Researcher: The target is a DUF3846 domain-containing protein from unclassified Caudoviricetes: MATQTALIIPADGSPVREVEYQDKDSYRTMSDGVGGTITTCPGFTMDAWANDDGFALALPLNVRVSQAVRAAYPYGIVGDVIIPKLTPTKRAKLTKMGLL

The starting nanobody is: EVQLVESGGGLVQAGGSLRLSCAASGFTYSINVMTWYRQAPGKEREWVAAIFSDGVTFYADSVKGRFTISRDNSKNTVYLQMNSLKPEDTAVYYCNVQDYPNPYIALNYWGQGTQVTVSS

Modelled complex:
Amino acid sequence: MATQTALIIPADGSPVREVEYQDKDSYRTMSDGVGGTITTCPGFTMDAWANDDGFALALPLNVRVSQAVRAAYPYGIVGDVIIPKLTPTKRAKLTKMGLL
Amino acid sequence: EVQLVESGGGLVQAGGSLRLSCAASGFTYSINVMTWYRQAPGKEREWVAAIFSDGVTFYADSVKGRFTISRDNSKNTVYLQMNSLKPEDTAVYYCNVQDYPNPYIALNYWGQGTQVTVSS
């Protein structure tokens, strides 16, 4: 069974949430999670996606992601962030970052 | 008891300035980031500016160069200096602190808001 779990870290101050998806729906799930076209969210050691048009759309600062990645990326991250294919290893890394 | 209290709003002519304050009290920990939002009638709440405890700041593009956020960590107070005000800046301005005891629980603290009205 190709069911995967992604983590969504909202920019609006809501709690993180997990969504299940099938591998065949991966791009749609990531695109829906950020609200548009995806781009690499900097500062992570795993795939993380943000909205490619985030600044053009005036999306809000993602406070918790911006804080979590600041040592590696000292600029702001805007909009919701989604992290695909959660595994125990990724969860441990995200816990260390204060995101889980 | 946790409180965020905004002040400094008012009526001002376009091109004018206002300085908002937000005093935070009742927090049992050092607040890492304090944020300003605003909401105009009929619009969704919009992020304006944020400042981290180390002094790093971020601004929405619509206010860059006109607004300056600053903080006094000894008082847990944040300020928003708003210059070159435009009618489009008319909104209720809210101070916000986000706290995450763990990732699955988000605590959002909001002030009551302070009205800023910019007349043309």

How does it sit?

Modeller: The structures are computer models, and every binding effect is predicted by assessing their interfaces, with nothing measured. Numbering is sequential along each chain, not by an antibody scheme.

Along a target helix, binder Val33 touches Val63, Tyr100 touches Arg64, and Phe52 lies against Gln67 and Arg70. Binder Asn32 hydrogen-bonds to that Gln67, and binder Asp54 forms a salt bridge with Arg70. Binder Trp47 and Phe58 cover loops around target Leu61, while CDR3 reaches target Gly13 to Val16.

Researcher: How does p.Phe52Tyr/p.Tyr100Phe fare compared with the starting design?

Modeller: It is predicted to fare worse, so the start remains the incumbent. The ring beside target Gln67 and Arg70 gains a hydroxyl, and the ring beside Arg64 loses one. The mutant cannot be placed reliably, leaving its contacts unknown.

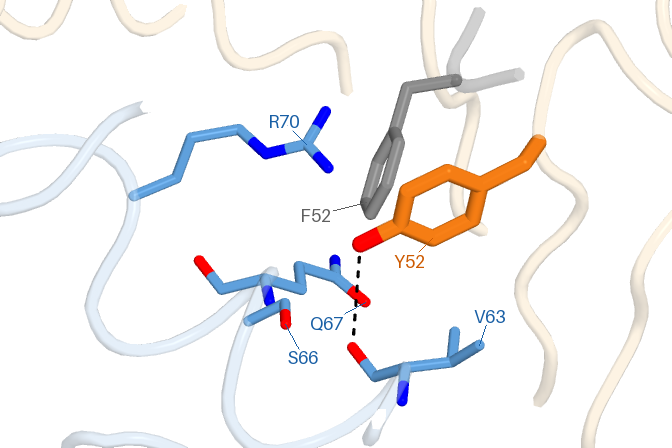
Binder p.Phe52Tyr near target Gln67 and Arg70, with the old side chain gray, the new one orange and target residues blue. These views use one predicted model apiece and draw its polar contacts as dashes; the text follows the consensus of the predictions, so the two can differ.

Researcher: Can p.Phe52Tyr alone be regarded as beneficial?

Modeller: No, it is predicted to be detrimental and is dropped. Again the pose is uncertain. The hydroxyl alone is enough to hurt, perhaps because it fits poorly against target Gln67 and Arg70.

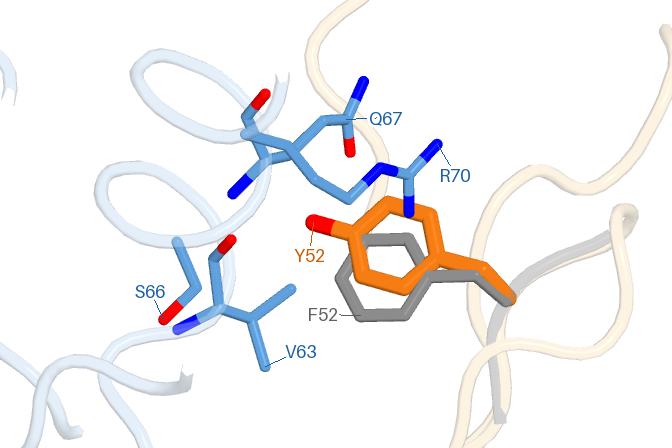
Binder p.Phe52Tyr with target Val63, Ser66, Gln67 and Arg70.

Researcher: Is p.Pro101Glu a favourable change for binding?

Modeller: Yes, favourable by prediction, and this mutant becomes the incumbent. Neither residue keeps a consistent hold on the target, so contacts don't explain the gain. Replacing proline may relax the CDR3 backbone.

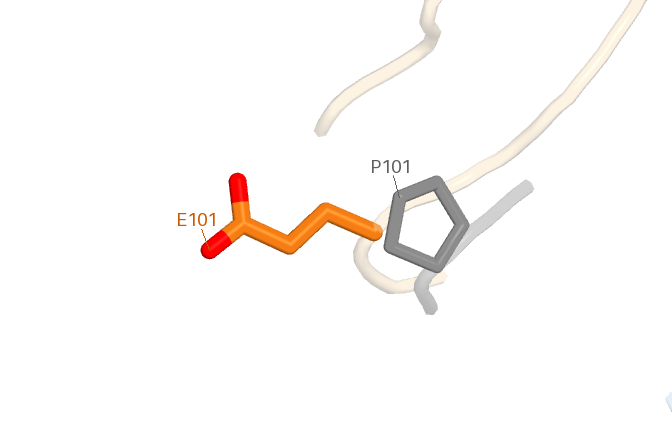
Binder p.Pro101Glu, with no target residue near enough to draw.

Researcher: Tell me what p.Val33Pro/p.Asp54His/p.Pro103Leu does to affinity.

Modeller: It lowers predicted affinity sharply, and the incumbent stays. Binder Val33 touches target Val63, Asp54 pairs with target Arg70, and Pro103 makes a backbone hydrogen bond with target Val16. No dependable pose emerges for their replacements. Losing the negative charge may hurt, but the mutations cannot be separated.

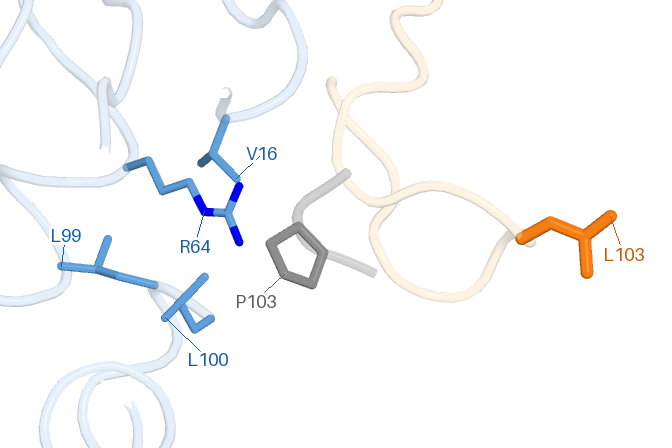
Binder p.Pro103Leu with target Val16, Leu99 and Leu100.

Researcher: What is your best estimate of how p.Val56Phe/p.Gln98Asn affects binding?

Modeller: It strengthens binding, by the computed estimate, and both mutations are kept. Binder Val56 only grazes target Arg70, whereas the larger phenylalanine rests on Arg70 and Pro74. Binder Asn98 hydrogen-bonds to the backbone of target Gly13, which glutamine simply touched. Binder Phe58 also gains target Ser66, while Phe52 leaves Arg70. Either mutation could account for the improvement.

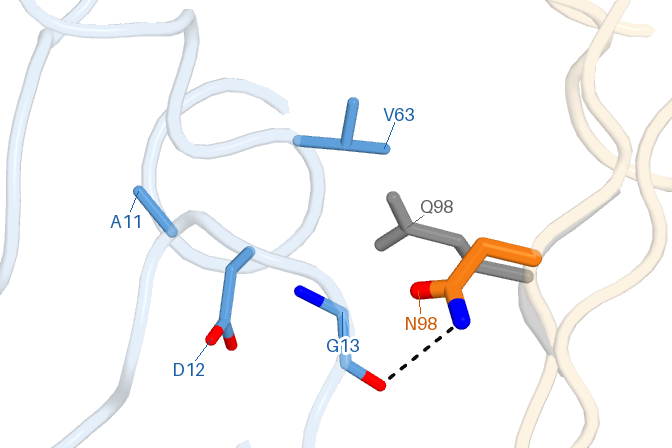
Binder p.Gln98Asn with target Ala11, Asp12 and Gly13.

Researcher: Any binding penalty from p.Thr35Asn/p.Tyr104Trp/p.Ala106Met?

Modeller: Yes, a large predicted penalty, so none is kept. In the incumbent, Thr35 skims target Val63, Tyr104 hydrogen-bonds to target Glu18, and Ala106 fits against target Ser14 and Pro15. The lost tyrosine hydroxyl or the added bulk could matter, but the mutant's placement is too uncertain to tell.

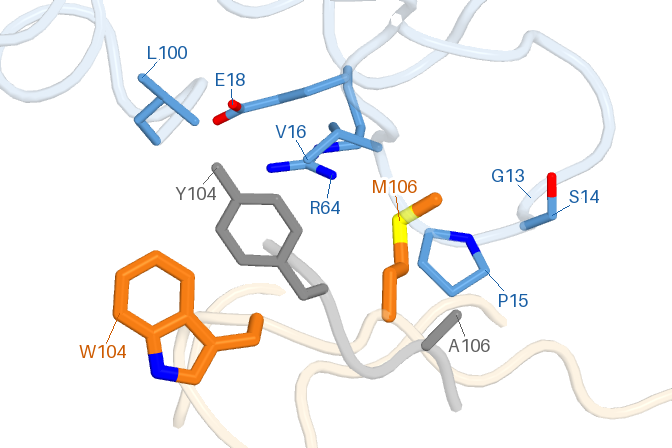
Binder p.Tyr104Trp/p.Ala106Met with target Ser14, Pro15, Val16 and Glu18.

Researcher: How does p.Thr35Ile/p.Phe58Met/p.Pro103Glu fare against the incumbent?

Modeller: Far better in the predictions, and it takes over. Binder Ile35 only brushes target Leu61 and Val63. Flexible Met58 keeps target Ser66 and Tyr75 but trades Leu61 and Gly76 for Arg70, while binder Trp47 picks up target Phe55 and Gly76.

Binder Glu103 gives up proline's contacts, including the backbone bond to target Val16. Binder Tyr104 also leaves Val16, and Ala106 gains target Gly13. Better packing around Trp47 and Met58 may outweigh the losses, though no single mutation can take the credit.

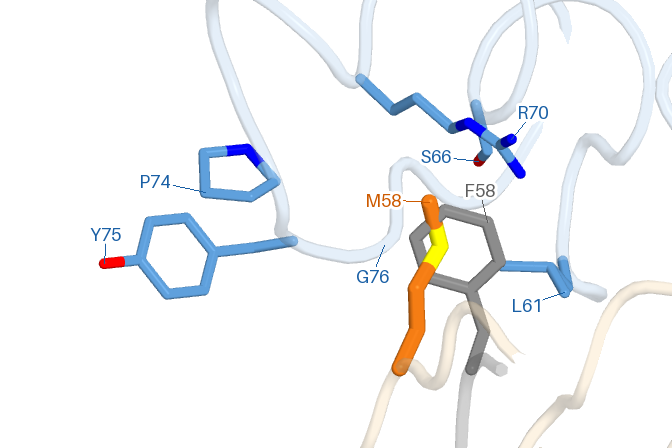
Binder p.Phe58Met with target Leu61, Ser66, Arg70 and Tyr75.

Researcher: Does p.Asn32Val benefit engagement of the target?

Modeller: No, it is predicted to be highly detrimental and is discarded. Valine cannot reproduce asparagine's side-chain hydrogen bond to target Gln67 and finds no lasting contact. The pose shifts, suggesting that this bond helps position the nanobody.

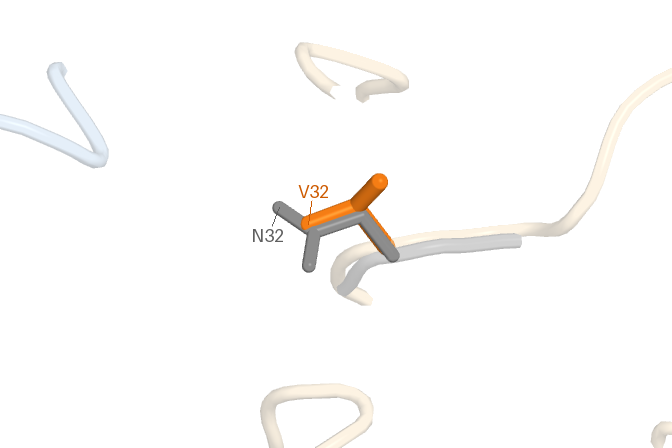
Binder p.Asn32Val, with the old binder overlaid on the new pose and no target residue within drawing range.

Researcher: Could you say whether p.Ala106Thr is favourable?

Modeller: It is about neutral in the modelling, so alanine stays. Threonine keeps the contact with target Gly13, adds a hydrogen bond to its backbone and touches target Ser14. The new bond may only repay the cost of taking water away from the hydroxyl.

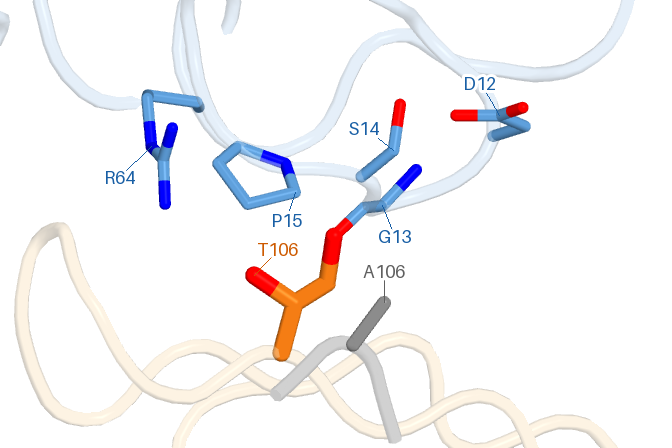
Binder p.Ala106Thr with target Gly13 and Ser14.

Researcher: What does p.Asp54Glu do to affinity?

Modeller: It greatly lowers computed affinity, so aspartate stays. Glutamate retains the salt bridge to target Arg70 and even hydrogen-bonds to Gln67. However, binder Trp47 loses target Phe55, Met58 swaps target Arg70 for Leu61, and Phe52 gains target Val63. The longer side chain may push the interface into a poorer fit.

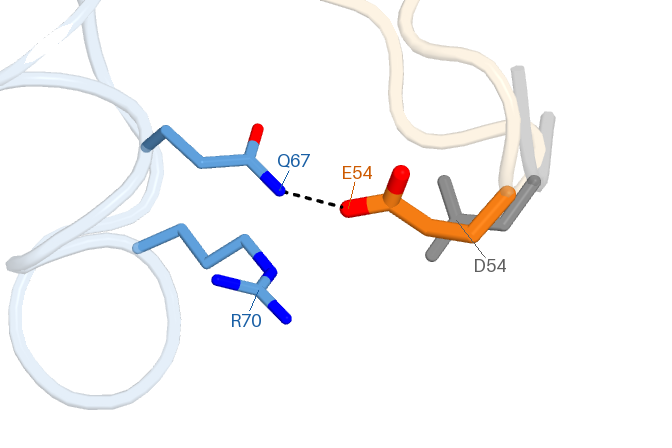
Binder p.Asp54Glu with target Gln67 and Arg70.

Researcher: Would you estimate that p.Asn32Asp/p.Phe52Leu strengthens, weakens or preserves binding?

Modeller: It is expected to weaken binding greatly, and the incumbent stands. Both original residues meet target Gln67, and the mutant has no trustworthy pose. Aspartate lacks the amide's hydrogen-bond donor and leucine lacks the flat ring, so either could be responsible.

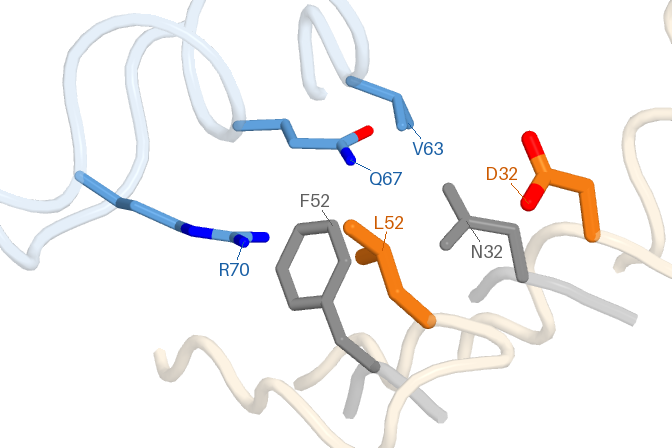
Binder p.Asn32Asp/p.Phe52Leu with target Val63, Gln67 and Arg70.

Researcher: Any penalty from p.Phe56Val/p.Tyr100Trp/p.Glu103Pro?

Modeller: Yes, a heavy one is predicted, and the mutant is dropped. Binder Val56 loses target Pro74. Trp100 lies against target Val63, Arg64 and Gln67 but lacks tyrosine's hydrogen bonds to Arg64 and Gln67. Pro103 regains its backbone bond to target Val16, yet binder Asn32 loses its bond to Gln67, and binder Tyr37 lets go of target Pro60 and Leu61. Recovering the old CDR3 contacts apparently does not compensate.

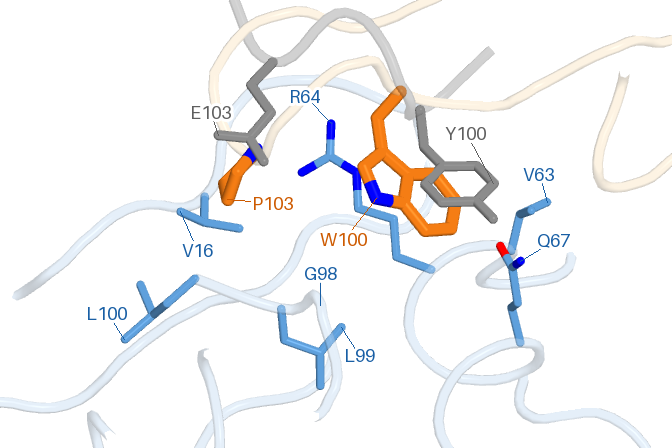
Binder p.Tyr100Trp/p.Glu103Pro with target Val16, Arg64, Gln67 and Leu100.

Researcher: How does p.Ala50Leu/p.Met58Lys compare with the incumbent?

Modeller: It is predicted to fare far worse and is set aside. Binder Ala50 lightly touches target Leu61, and Met58 lies against target Ser66, Arg70 and Tyr75. Leucine might crowd the interface and lysine might repel Arg70, but there is no reliable pose to support either idea.

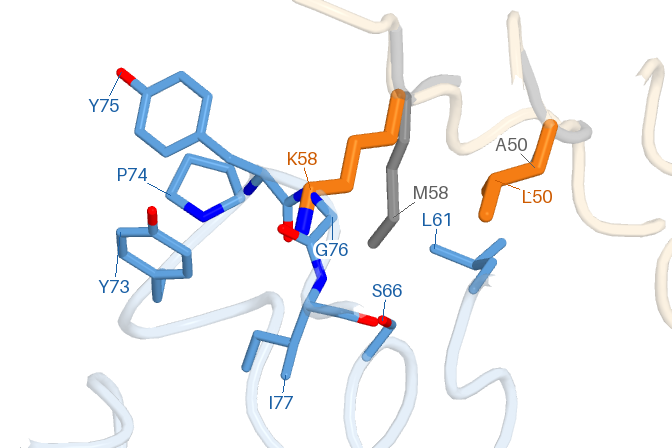
Binder p.Ala50Leu/p.Met58Lys with target Leu61, Ser66 and Tyr75.

Researcher: Can p.Phe52Lys/p.Glu103Asp be considered beneficial?

Modeller: No, it is modelled as strongly detrimental, and neither is kept. The mutant's position is unresolved. Binder Glu103 has no stable partner to lose, whereas lysine replaces a ring on target Gln67 with a positive charge near Arg70. That makes lysine the likelier cause, though it is not isolated.

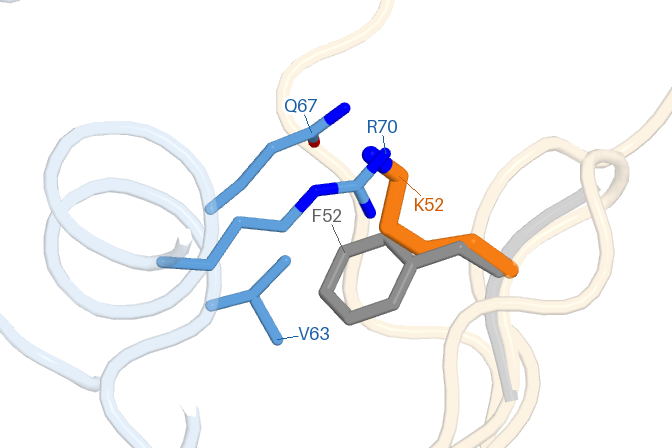
Binder p.Phe52Lys with target Val63, Gln67 and Arg70.

Researcher: Is p.Phe56Val/p.Glu103Pro favourable with Tyr100 left in place?

Modeller: No, it is predicted to be very unfavourable, so the incumbent holds. Binder Val56 again keeps target Arg70 without Pro74, and Pro103 touches only target Leu100. The hydrogen bonds from binder Asn32 to target Gln67 and binder Tyr37 to target Leu61 disappear again. These reversions therefore hurt even without tryptophan at 100, although their separate shares are unknown.

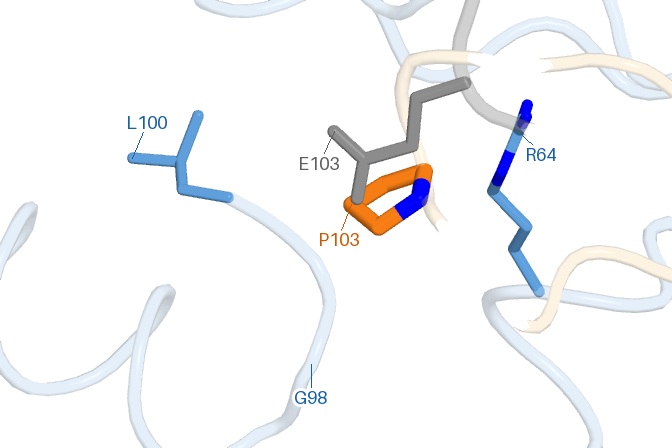
Binder p.Glu103Pro with target Arg64, Gly98 and Leu100.

Researcher: Tell me how p.Phe52His/p.Phe56Gln/p.Tyr100Asn affects affinity.

Modeller: It lowers predicted affinity steeply and is not carried forward. Smaller, more polar residues replace the rings covering target Val63, Arg64, Gln67, Arg70 and Pro74. Lost packing is a plausible cause, but the modelling settles on no clear pose.

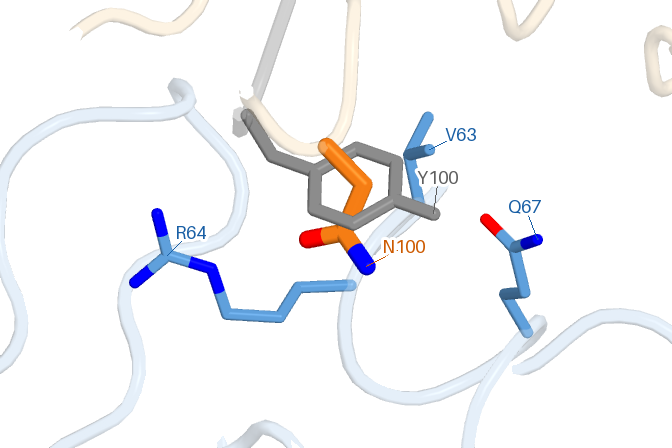
Binder p.Tyr100Asn with target Val63, Arg64 and Gln67.

Researcher: Which design is best overall?

Modeller: The one carrying p.Thr35Ile/p.Val56Phe/p.Phe58Met/p.Gln98Asn/p.Pro101Glu/p.Pro103Glu, which has a confidently modelled interface and is predicted to bind far better than the start: EVQLVESGGGLVQAGGSLRLSCAASGFTYSINVMIWYRQAPGKEREWVAAIFSDGFTMYADSVKGRFTISRDNSKNTVYLQMNSLKPEDTAVYYCNVNDYENEYIALNYWGQGTQVTVSS

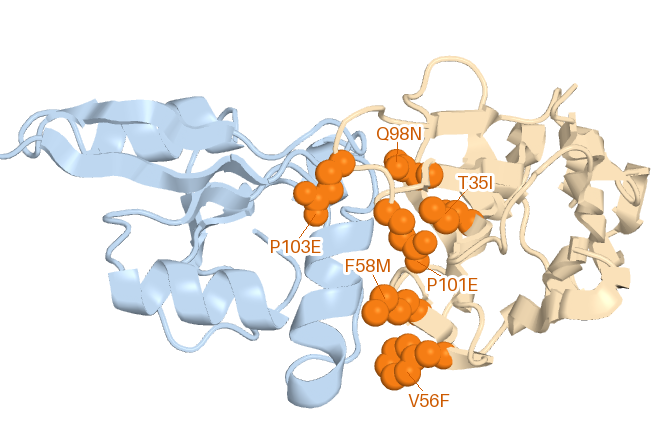
The final complex, with the target pale blue, the binder pale orange and side chains that differ from the start as orange spheres.

Researcher: What does this target want from a binder?

Modeller: The predictions favour close packing and well-placed polar groups along the target helix from Val63 to Arg70. On the binder, that means an amide at 32 for Gln67, a short acid at 54 for Arg70, phenylalanine at 52, and tyrosine at 100 to both pack and hydrogen-bond. Binder Phe56 and Met58 extend the nonpolar cover to target Pro74 and Tyr75, while framework Tyr37 and Trp47 hold the region around target Leu61. Contact with target Val16 appears dispensable.

The predictions argue against valine at binder position 32, a ring hydroxyl at 52 and a longer acid at 54. Less directly, the combined mutants discourage lysine near target Arg70 and smaller residues in place of the aromatic rings.